The target is a bacterial co-chaperone DjlA N-terminal domain-containing protein.

Target sequence: MGLLSMFRSDKPAKKASDDVLLLHTMLLMAGADGYLDQAEVETVEAYFTQLPEFEGKAFQDIYGEAKKLVARFPNLRESVKALSGLSNEKVRKKAFVLAADLAMASGDVDENEDELLTAMQRILEIDDGTAQKVLEVLSMKYAR

Starting minibinder sequence: KPRLTRDQLIEFLDKYAIYVVAAGRYREARRKLRNALGATEEDVARAARDRNRARRNLYRVRDRLAREQ

Predicted complex (target, then binder):
């Protein structure tokens, strides 16, 4: 057994729960955007306060698990692959809605955010029709 | 627009998380004051200062990381 085998431990990675993966989704969008206006932070805080997956949970605890997940991947784009662990179609659609909402909260969606949303759509198995509807509804929300 | 390395992303997200928590505590303190649930004006003011400090710390990291690109 060589030294590289030791770094690749045969211990399986634990499957992250839906609450951790939903927060992971939001953190990846925050990292890709680079904008940190008050509206984006309020959107994350509101989702954490109101979504059933976070009921009765401390943000710091779920953040701790999501941070470990970020640390497992070499970069932000590869971190999207973890989202395949979301348990069902309903929560995968929820994750896509959260990602799109955060991307639009800071204004126009830039190239980095668009690439990330496209990658997330693929991993989350969101069909083009559904993705288009989500983006159309959210653009109504952010219309000026 | 910068593409963050893993370590830069983690540094950014640590400050982001502190700001999210502080924003939530500020909102909750305001709610309690408005509804007479035991919060004082000083509780709200303290939560506001904590939120403002968290925001400044996050923006300082964001600006530094942008310069390092």
């Amino acid at each position: 057994m060589g030294l590289l085998s030791m770094f690749r431990s045969d211990k399986p990675a634990k499957k992250a729960s839906d609450d951790v993966l939903l927060l992971h989704t939001m953190l990846l969008m925050a990292g890709a955007d680079g904008y940190l206006d008050q509206a984006e932070v309020e959107t994350v805080e509101a989702y954490f306060t109101q979504l059933p997956e976070f009921e009765g949970k401390a943000f710091q605890d779920i953040y701790g698990e999501a941070k470990k997940l970020v640390a497992r991947f070499p970069n932000l784009r590869e971190s999207v692959k973890a989202l395949s662990g979301l348990s069902n179609e309903k929560v995968r659609k929820k994750a896509f809605v959260l990602a799109a909402d955060l991307a639009m909260a800071s204004g126009d969606v830039d190239e980095n955010e668009d690439e990330l949303l496209t990658a997330m759509q693929r991993i989350l198995e969101i069909d083009d029709g559904t993705a288009q509807k989500v983006l159309e509804v959210l653009s109504m929300k952010y219309a000026r | 627009k910068p593409r963050l390395t893993r370590d830069q992303l983690i540094e950014f997200l640590d400050k982001y998380a502190i700001y999210v928590v502080a924003a939530g505590r500020y909102r909750e303190a305001r709610r309690k004051l408005r509804n007479a649930l035991g919060a004082t004006e000083e509780d709200v003011a303290r939560a506001a200062r904590d939120r403002n400090r968290a925001r400044r710390n996050l923006y300082r990291v964001r600006d530094r990381l942008a310069r390092e690109q």

All structures and binding outcomes here are inferred by computation, not measured.

## Candidate 1

With p.Phe12Leu, the binder's predicted association with the target deteriorates sharply. Phe12, in binder helix 1, rests against target Gly31 and Leu36. The smaller leucine may cover this patch less well in the starting context, but the variant has no reliable bound model in which to check. The starting design remains the baseline.

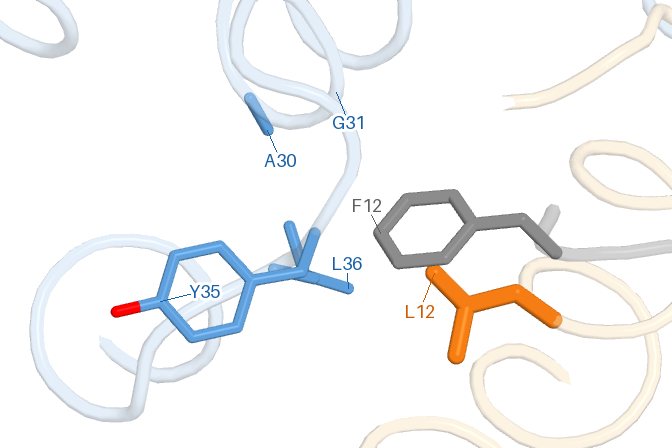
p.Phe12Leu, with the old side chain in gray, the new one in orange, and target Ala30, Gly31, Tyr35 and Leu36 in blue. Each close-up shows one of several predicted models, with close polar atoms joined by dashes; a bond that most other predictions lack is treated as absent in the text.

## Candidate 2

If p.Tyr59Arg goes ahead, the baseline is expected to be outperformed as a binder. Tyr59, in binder helix 2, only grazes target Leu36, Asp37 and Gln38, and Arg59 makes no stable contact in this model. The contacts do not explain the gain, though a positive charge near target Asp37 may help. The change is carried forward.

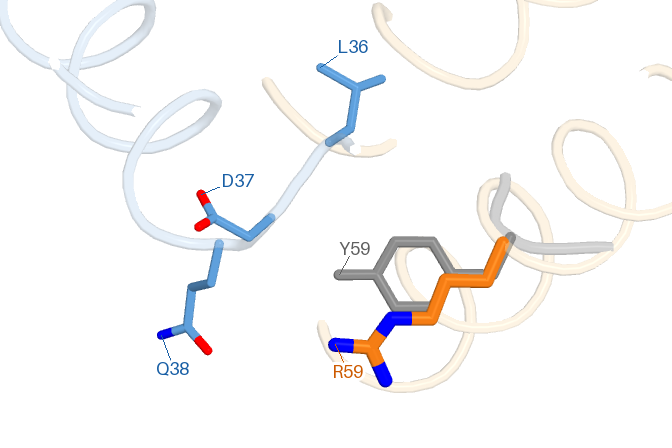
p.Tyr59Arg beside target Leu36, Asp37 and Gln38.

## Candidate 3

The variant with p.Tyr19Ala, p.Val20Ile and p.Arg27Val is predicted to lose much of its affinity. In the baseline's helix 1, Tyr19 lies against target Val41, Val20 against target Val44, Glu45 and Phe59, and Arg27 forms a salt bridge with target Glu45.

The variant cannot be placed on the target with confidence. Losing a ring, crowding position 20 or removing a charge pair could each contribute. None of the changes is kept.

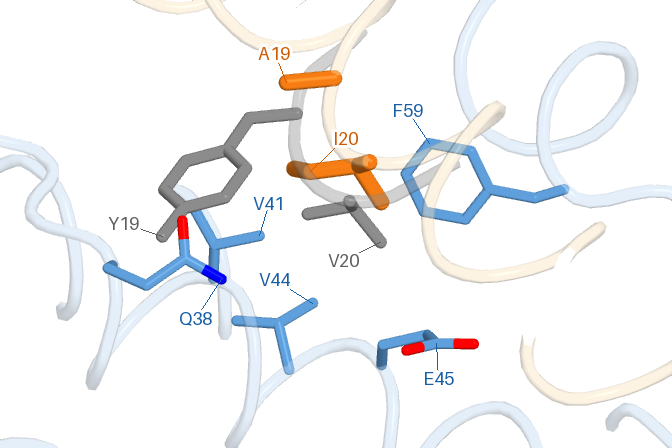
p.Val20Ile and p.Tyr19Ala with target Gln38, Val41, Val44, Glu45 and Phe59.

## Candidate 4

For p.Leu4Tyr, p.Val21Ala and p.Gly24Asn, the prediction flags a possible large affinity loss. Binder Leu4, in the N-terminal loop, and Gly24, in helix 1, only brush target Gly31 and Glu45, respectively. Binder Val21 packs against target Phe59 and Gln60, so trimming it may cost hydrophobic contact. With three changes and no dependable pose, the cause stays open. The baseline stands.

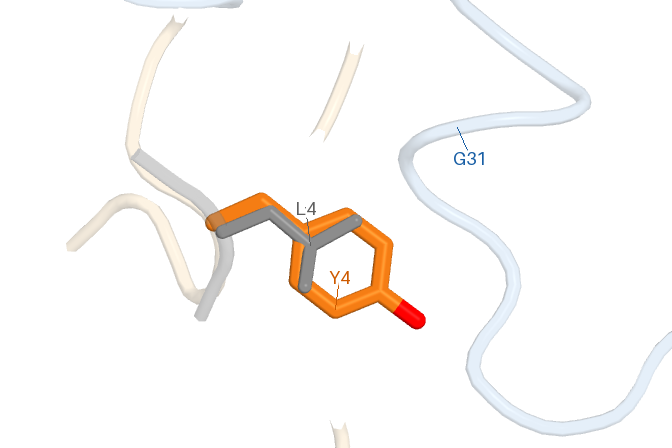
p.Leu4Tyr near target Gly31, with the variant laid onto the baseline's pose.

## Candidate 5

With p.Arg3Phe, p.Phe12Leu and p.Tyr16Phe, the modelled interaction gains strength over the baseline. In the binder's loop, Arg3 has no stable contact, whereas Phe3 nestles against target Leu76, Arg77, Asn112, Glu115 and Leu116. A neutral ring can cover both the leucines and the carbon stems of their polar neighbours.

Binder position 12 shifts from target Gly31 to Leu36. Binder Phe16 keeps tyrosine's contacts with target Leu27, Ala30, Leu36, Val41 and Val44 and adds Glu40; this mostly nonpolar site may have little use for a hydroxyl.

No single change can take the credit. Since p.Phe12Leu alone fares badly in candidate 1, its effect may depend on context or be outweighed here. All three changes enter the baseline.

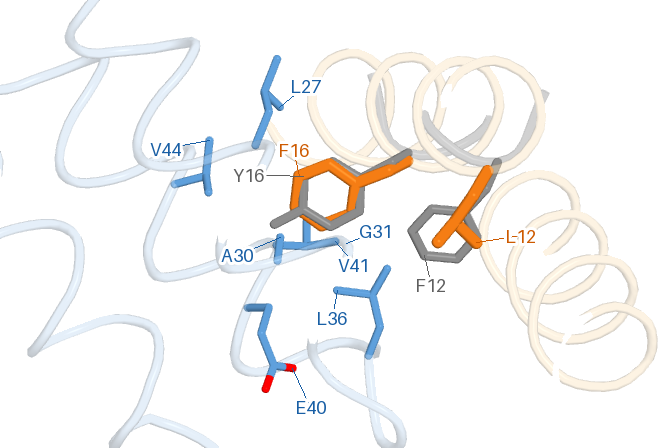
p.Tyr16Phe and p.Phe12Leu among target Leu27, Ala30, Gly31, Leu36, Glu40, Val41 and Val44.

## Candidate 6

With p.Asn57Phe, the computed association seems to weaken. Neither side chain at this helix 2 position holds a contact with the target. Elsewhere, binder Arg6 gains packing with target Val70 but loses its hydrogen bond to the Ala71 backbone, and binder Phe16 and Tyr19 lose target Glu40 and Gln38, respectively. The effect appears indirect, and Asn57 stays.

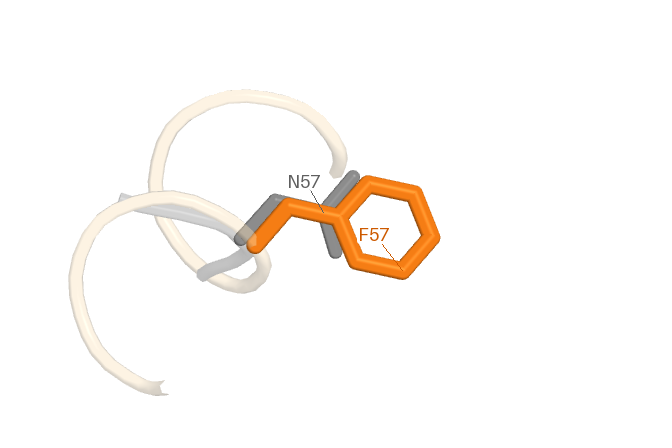
p.Asn57Phe, with no target residue close enough to be drawn.

## Candidate 7

If p.Arg62Ala goes ahead, the baseline is predicted to be the better binder by far. Arg62 reaches from binder helix 2 to lie against target Tyr35 and Leu36, hydrogen bond to the Leu36 backbone and pair with Asp37. Alanine merely skims target Gly34. It lacks arginine's reach, charge and side-chain donors, which probably accounts for the loss. Arg62 is retained.

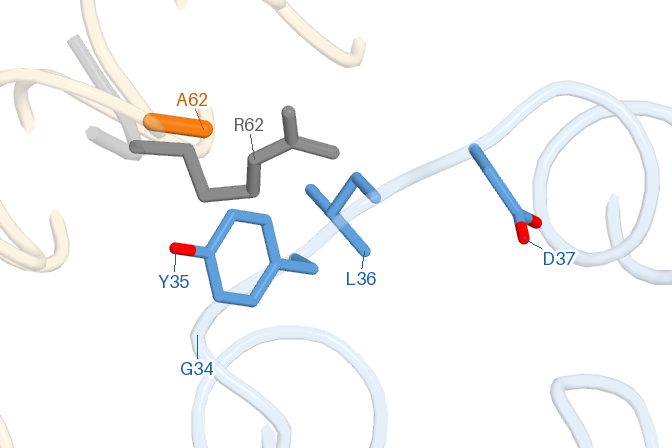
p.Arg62Ala beside target Gly34, Tyr35, Leu36 and Asp37.

## Candidate 8

The p.Leu13Val variant is expected to lose a great deal of affinity. In binder helix 1, Val13 still meets target Leu27 and Tyr63, but the hydrogen bond from its backbone to Tyr63 disappears. Binder Ile10 also loses target Val70 and Ala71, while the binder's loop picks up new contacts. The shorter, beta-branched side chain may alter how the helix seats. Leu13 stays.

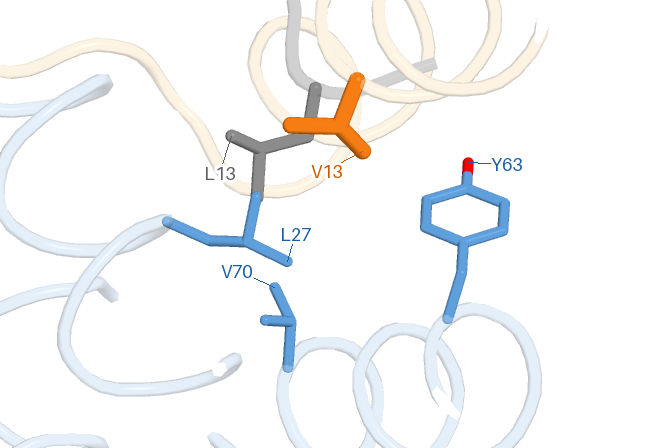
p.Leu13Val with target Leu27, Tyr63 and Val70.

## Candidate 9

For p.Lys1Leu, p.Asp14His and p.Tyr19Met, the computation flags a possible steep drop in affinity. In the baseline, Lys1 hardly reaches target Asn112, Asp14 hydrogen bonds to target Tyr63 and pairs with Lys67, and Tyr19 covers target Gln38 and Val41. Histidine cannot supply aspartate's negative charge, making it one suspect, but the changes are not separated and no trustworthy pose emerges. All three are dropped.

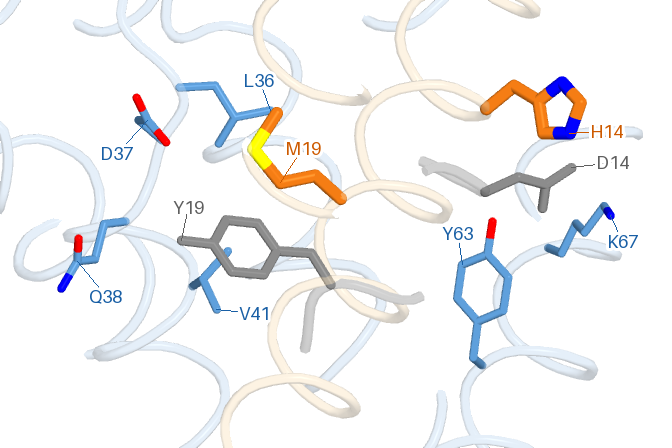
p.Asp14His and p.Tyr19Met laid onto the baseline's pose, with target Leu36, Asp37, Gln38, Val41, Tyr63 and Lys67.

## Candidate 10

The interaction made by the p.Arg27Asn variant is predicted to gain strength over the baseline. This helix 1 position trades a salt bridge with target Glu45 for hydrogen bonds to both Glu42 and Glu45. A compact amide may fit this acidic pair better than a long, flexible arginine. Binder Arg55 also gains a hydrogen bond to target Gln38, and binder Ile10 exchanges target Ala71 for Lys67. Asn27 joins the baseline.

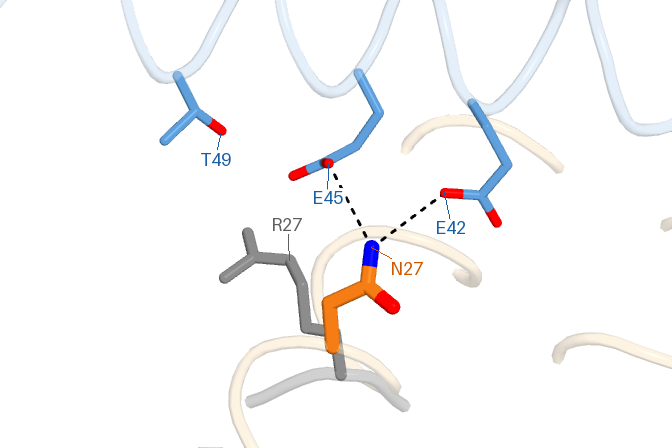
p.Arg27Asn beside target Glu42, Glu45 and Thr49.

## Candidate 11

With p.Phe3Gln, p.Ala17Val and p.Gly24Lys, the modelled association deteriorates severely. Binder Gln3 only grazes target Asn75, Leu76 and Arg77, giving up the ring's packing, and the backbone hydrogen bond between binder Leu4 and target Leu76 is lost.

In helix 1, Val17 adds target Phe59 to alanine's contact with Tyr63, and Lys24 leans on target Glu45, but binder Leu13 loses its backbone bond to Tyr63. Loosening of the loop is a plausible cause, though added bulk on the helix may also matter. The baseline is unchanged.

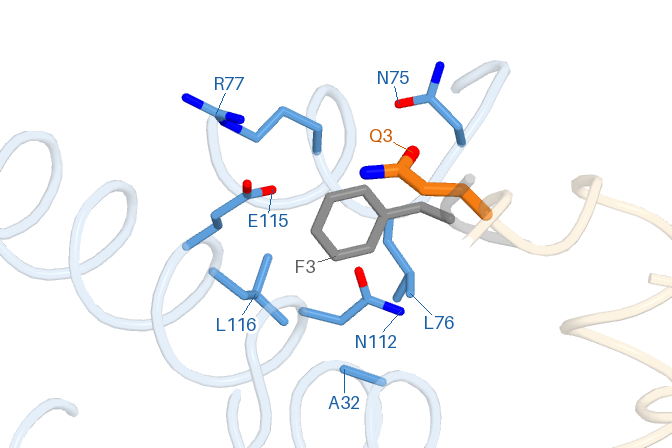
p.Phe3Gln with target Ala32, Asn75, Leu76, Arg77, Asn112, Glu115 and Leu116.

## Candidate 12

If p.Val20Arg goes ahead, the baseline is expected to remain much the stronger binder. Val20 of helix 1 sits among target Val41, Val44, Glu45 and Phe59. A long, charged side chain probably fits poorly in this largely hydrophobic site, despite the nearby glutamate, although the variant's placement is too uncertain to show it. Val20 is kept.

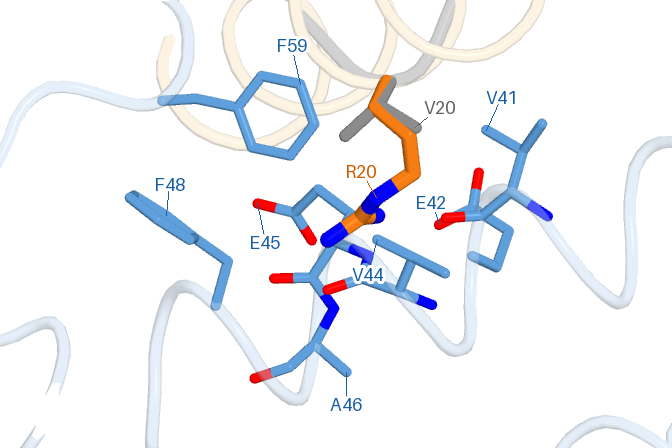
p.Val20Arg laid onto the baseline's pose, with target Val41, Glu42, Val44, Glu45, Ala46, Phe48 and Phe59.

## Candidate 13

For p.Leu9Ile, p.Leu12Arg and p.Asp14Glu, the prediction flags a possible major affinity loss. Along the baseline's helix 1, Leu9 contacts target Val70 and Leu76, Leu12 contacts target Leu36, and Asp14 bonds with target Tyr63 and Lys67. Altered branching, a charge against a nonpolar surface or a longer acid could each disturb the fit. No reliable complex is available to distinguish them, and none is adopted.

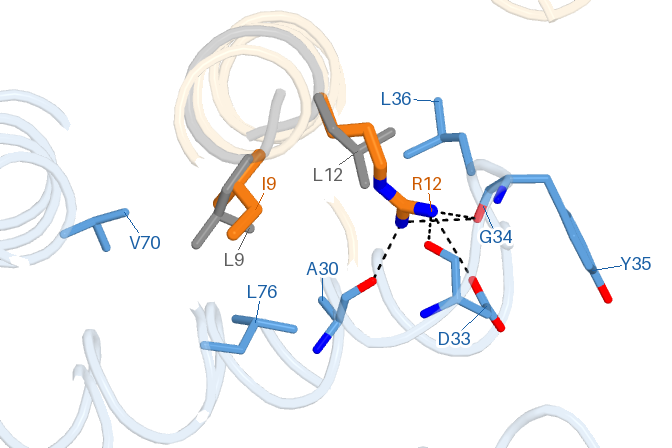
p.Leu12Arg and p.Leu9Ile with target Ala30, Asp33, Gly34, Tyr35, Leu36, Val70 and Leu76.

## Candidate 14

The interaction made by the p.Lys1Tyr variant is computed to lose strength against the baseline. The backbone of binder Lys1 hydrogen bonds to target Asn112, whereas Tyr1 only brushes that area. Binder Phe3 also loses its packing with target Leu76, Arg77 and Asn112, suggesting that a second ring in the loop unsettles the first. Lys1 stays.

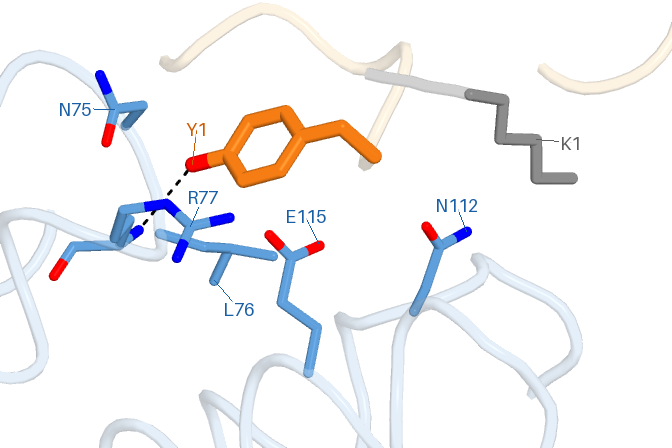
p.Lys1Tyr near target Asn75, Leu76, Arg77, Asn112 and Glu115.

## Candidate 15

With p.Gly24Glu, the predicted association seems to decline. In binder helix 1, Gly24 scarcely meets target Glu45, and Glu24 makes only glancing contact with target Glu45, Phe48 and Phe59. Repulsion between the glutamates is possible. Farther off, binder Leu4 and Arg6 lose backbone hydrogen bonds to target Leu76 and Pro74, respectively. Gly24 is retained.

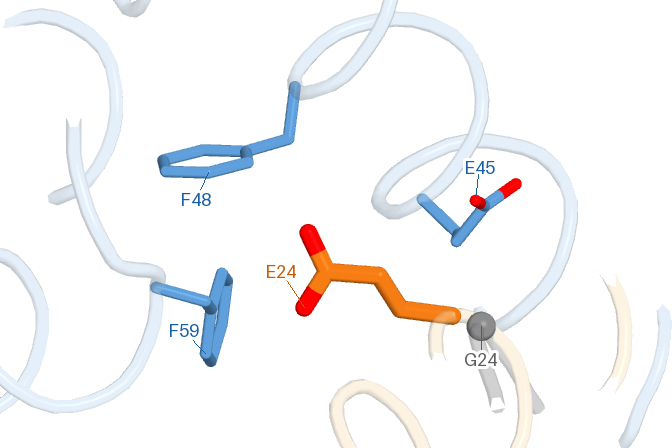
p.Gly24Glu beside target Glu45, Phe48 and Phe59.

## Candidate 16

If p.Phe3Thr goes ahead, the baseline is predicted to be the better binder. Thr3 holds none of the ring's contacts with target Leu76, Arg77, Asn112, Glu115 and Leu116, and binder Leu4 and Arg6 again lose their backbone bonds. This single change supports the inference that Phe3 helps anchor the loop. Phe3 stays.

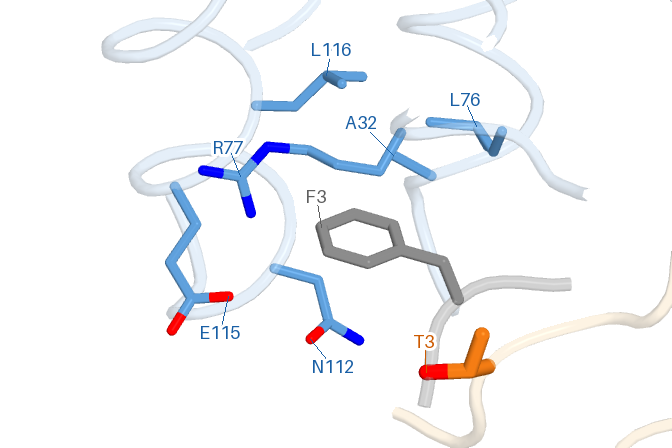
p.Phe3Thr with target Ala32, Leu76, Arg77, Asn112, Glu115 and Leu116.

## Final design

The best design overall is candidate 10, carrying p.Arg3Phe, p.Phe12Leu, p.Tyr16Phe, p.Arg27Asn and p.Tyr59Arg. It is predicted to bind far better than the start, and its interface is modelled with confidence.

Final sequence: KPFLTRDQLIELLDKFAIYVVAAGRYNEARRKLRNALGATEEDVARAARDRNRARRNLRRVRDRLAREQ

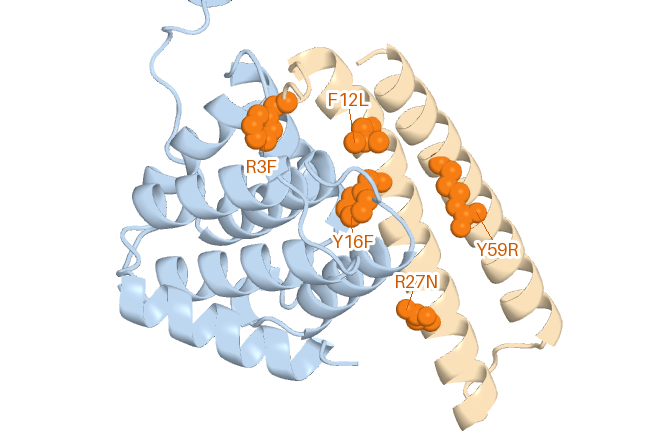
The final complex, with the target in pale blue, the binder in pale orange and side chains that differ from the start as orange spheres.

## What the predictions favor

The predictions favor a hydrophobic face on binder helix 1, formed by Leu9, Ile10, Leu12, Leu13, Phe16, Ala17, Tyr19, Val20 and Val21. Leucine suits position 13, against target Leu27 and Tyr63, and a compact nonpolar residue suits position 20, by target Val44 and Phe59. An aromatic ring at 16 covers target Leu27, Leu36 and Val41, and another at loop position 3 covers target Leu76 and Leu116.

Around this face, the favored design supplies polar partners: Asp14 for target Tyr63 and Lys67, Asn27 for target Glu42 and Glu45, and Arg62 for target Asp37 and the Leu36 backbone. Binder Arg59 also pairs with Asp37 in the final model.

Single changes to the binder argue most strongly against valine at 13, arginine at 20 and alanine at 62, and against leucine at 12 in the otherwise unchanged start. Tyrosine at 1, threonine at 3, glutamate at 24 and phenylalanine at 57 carry smaller but clear predicted penalties.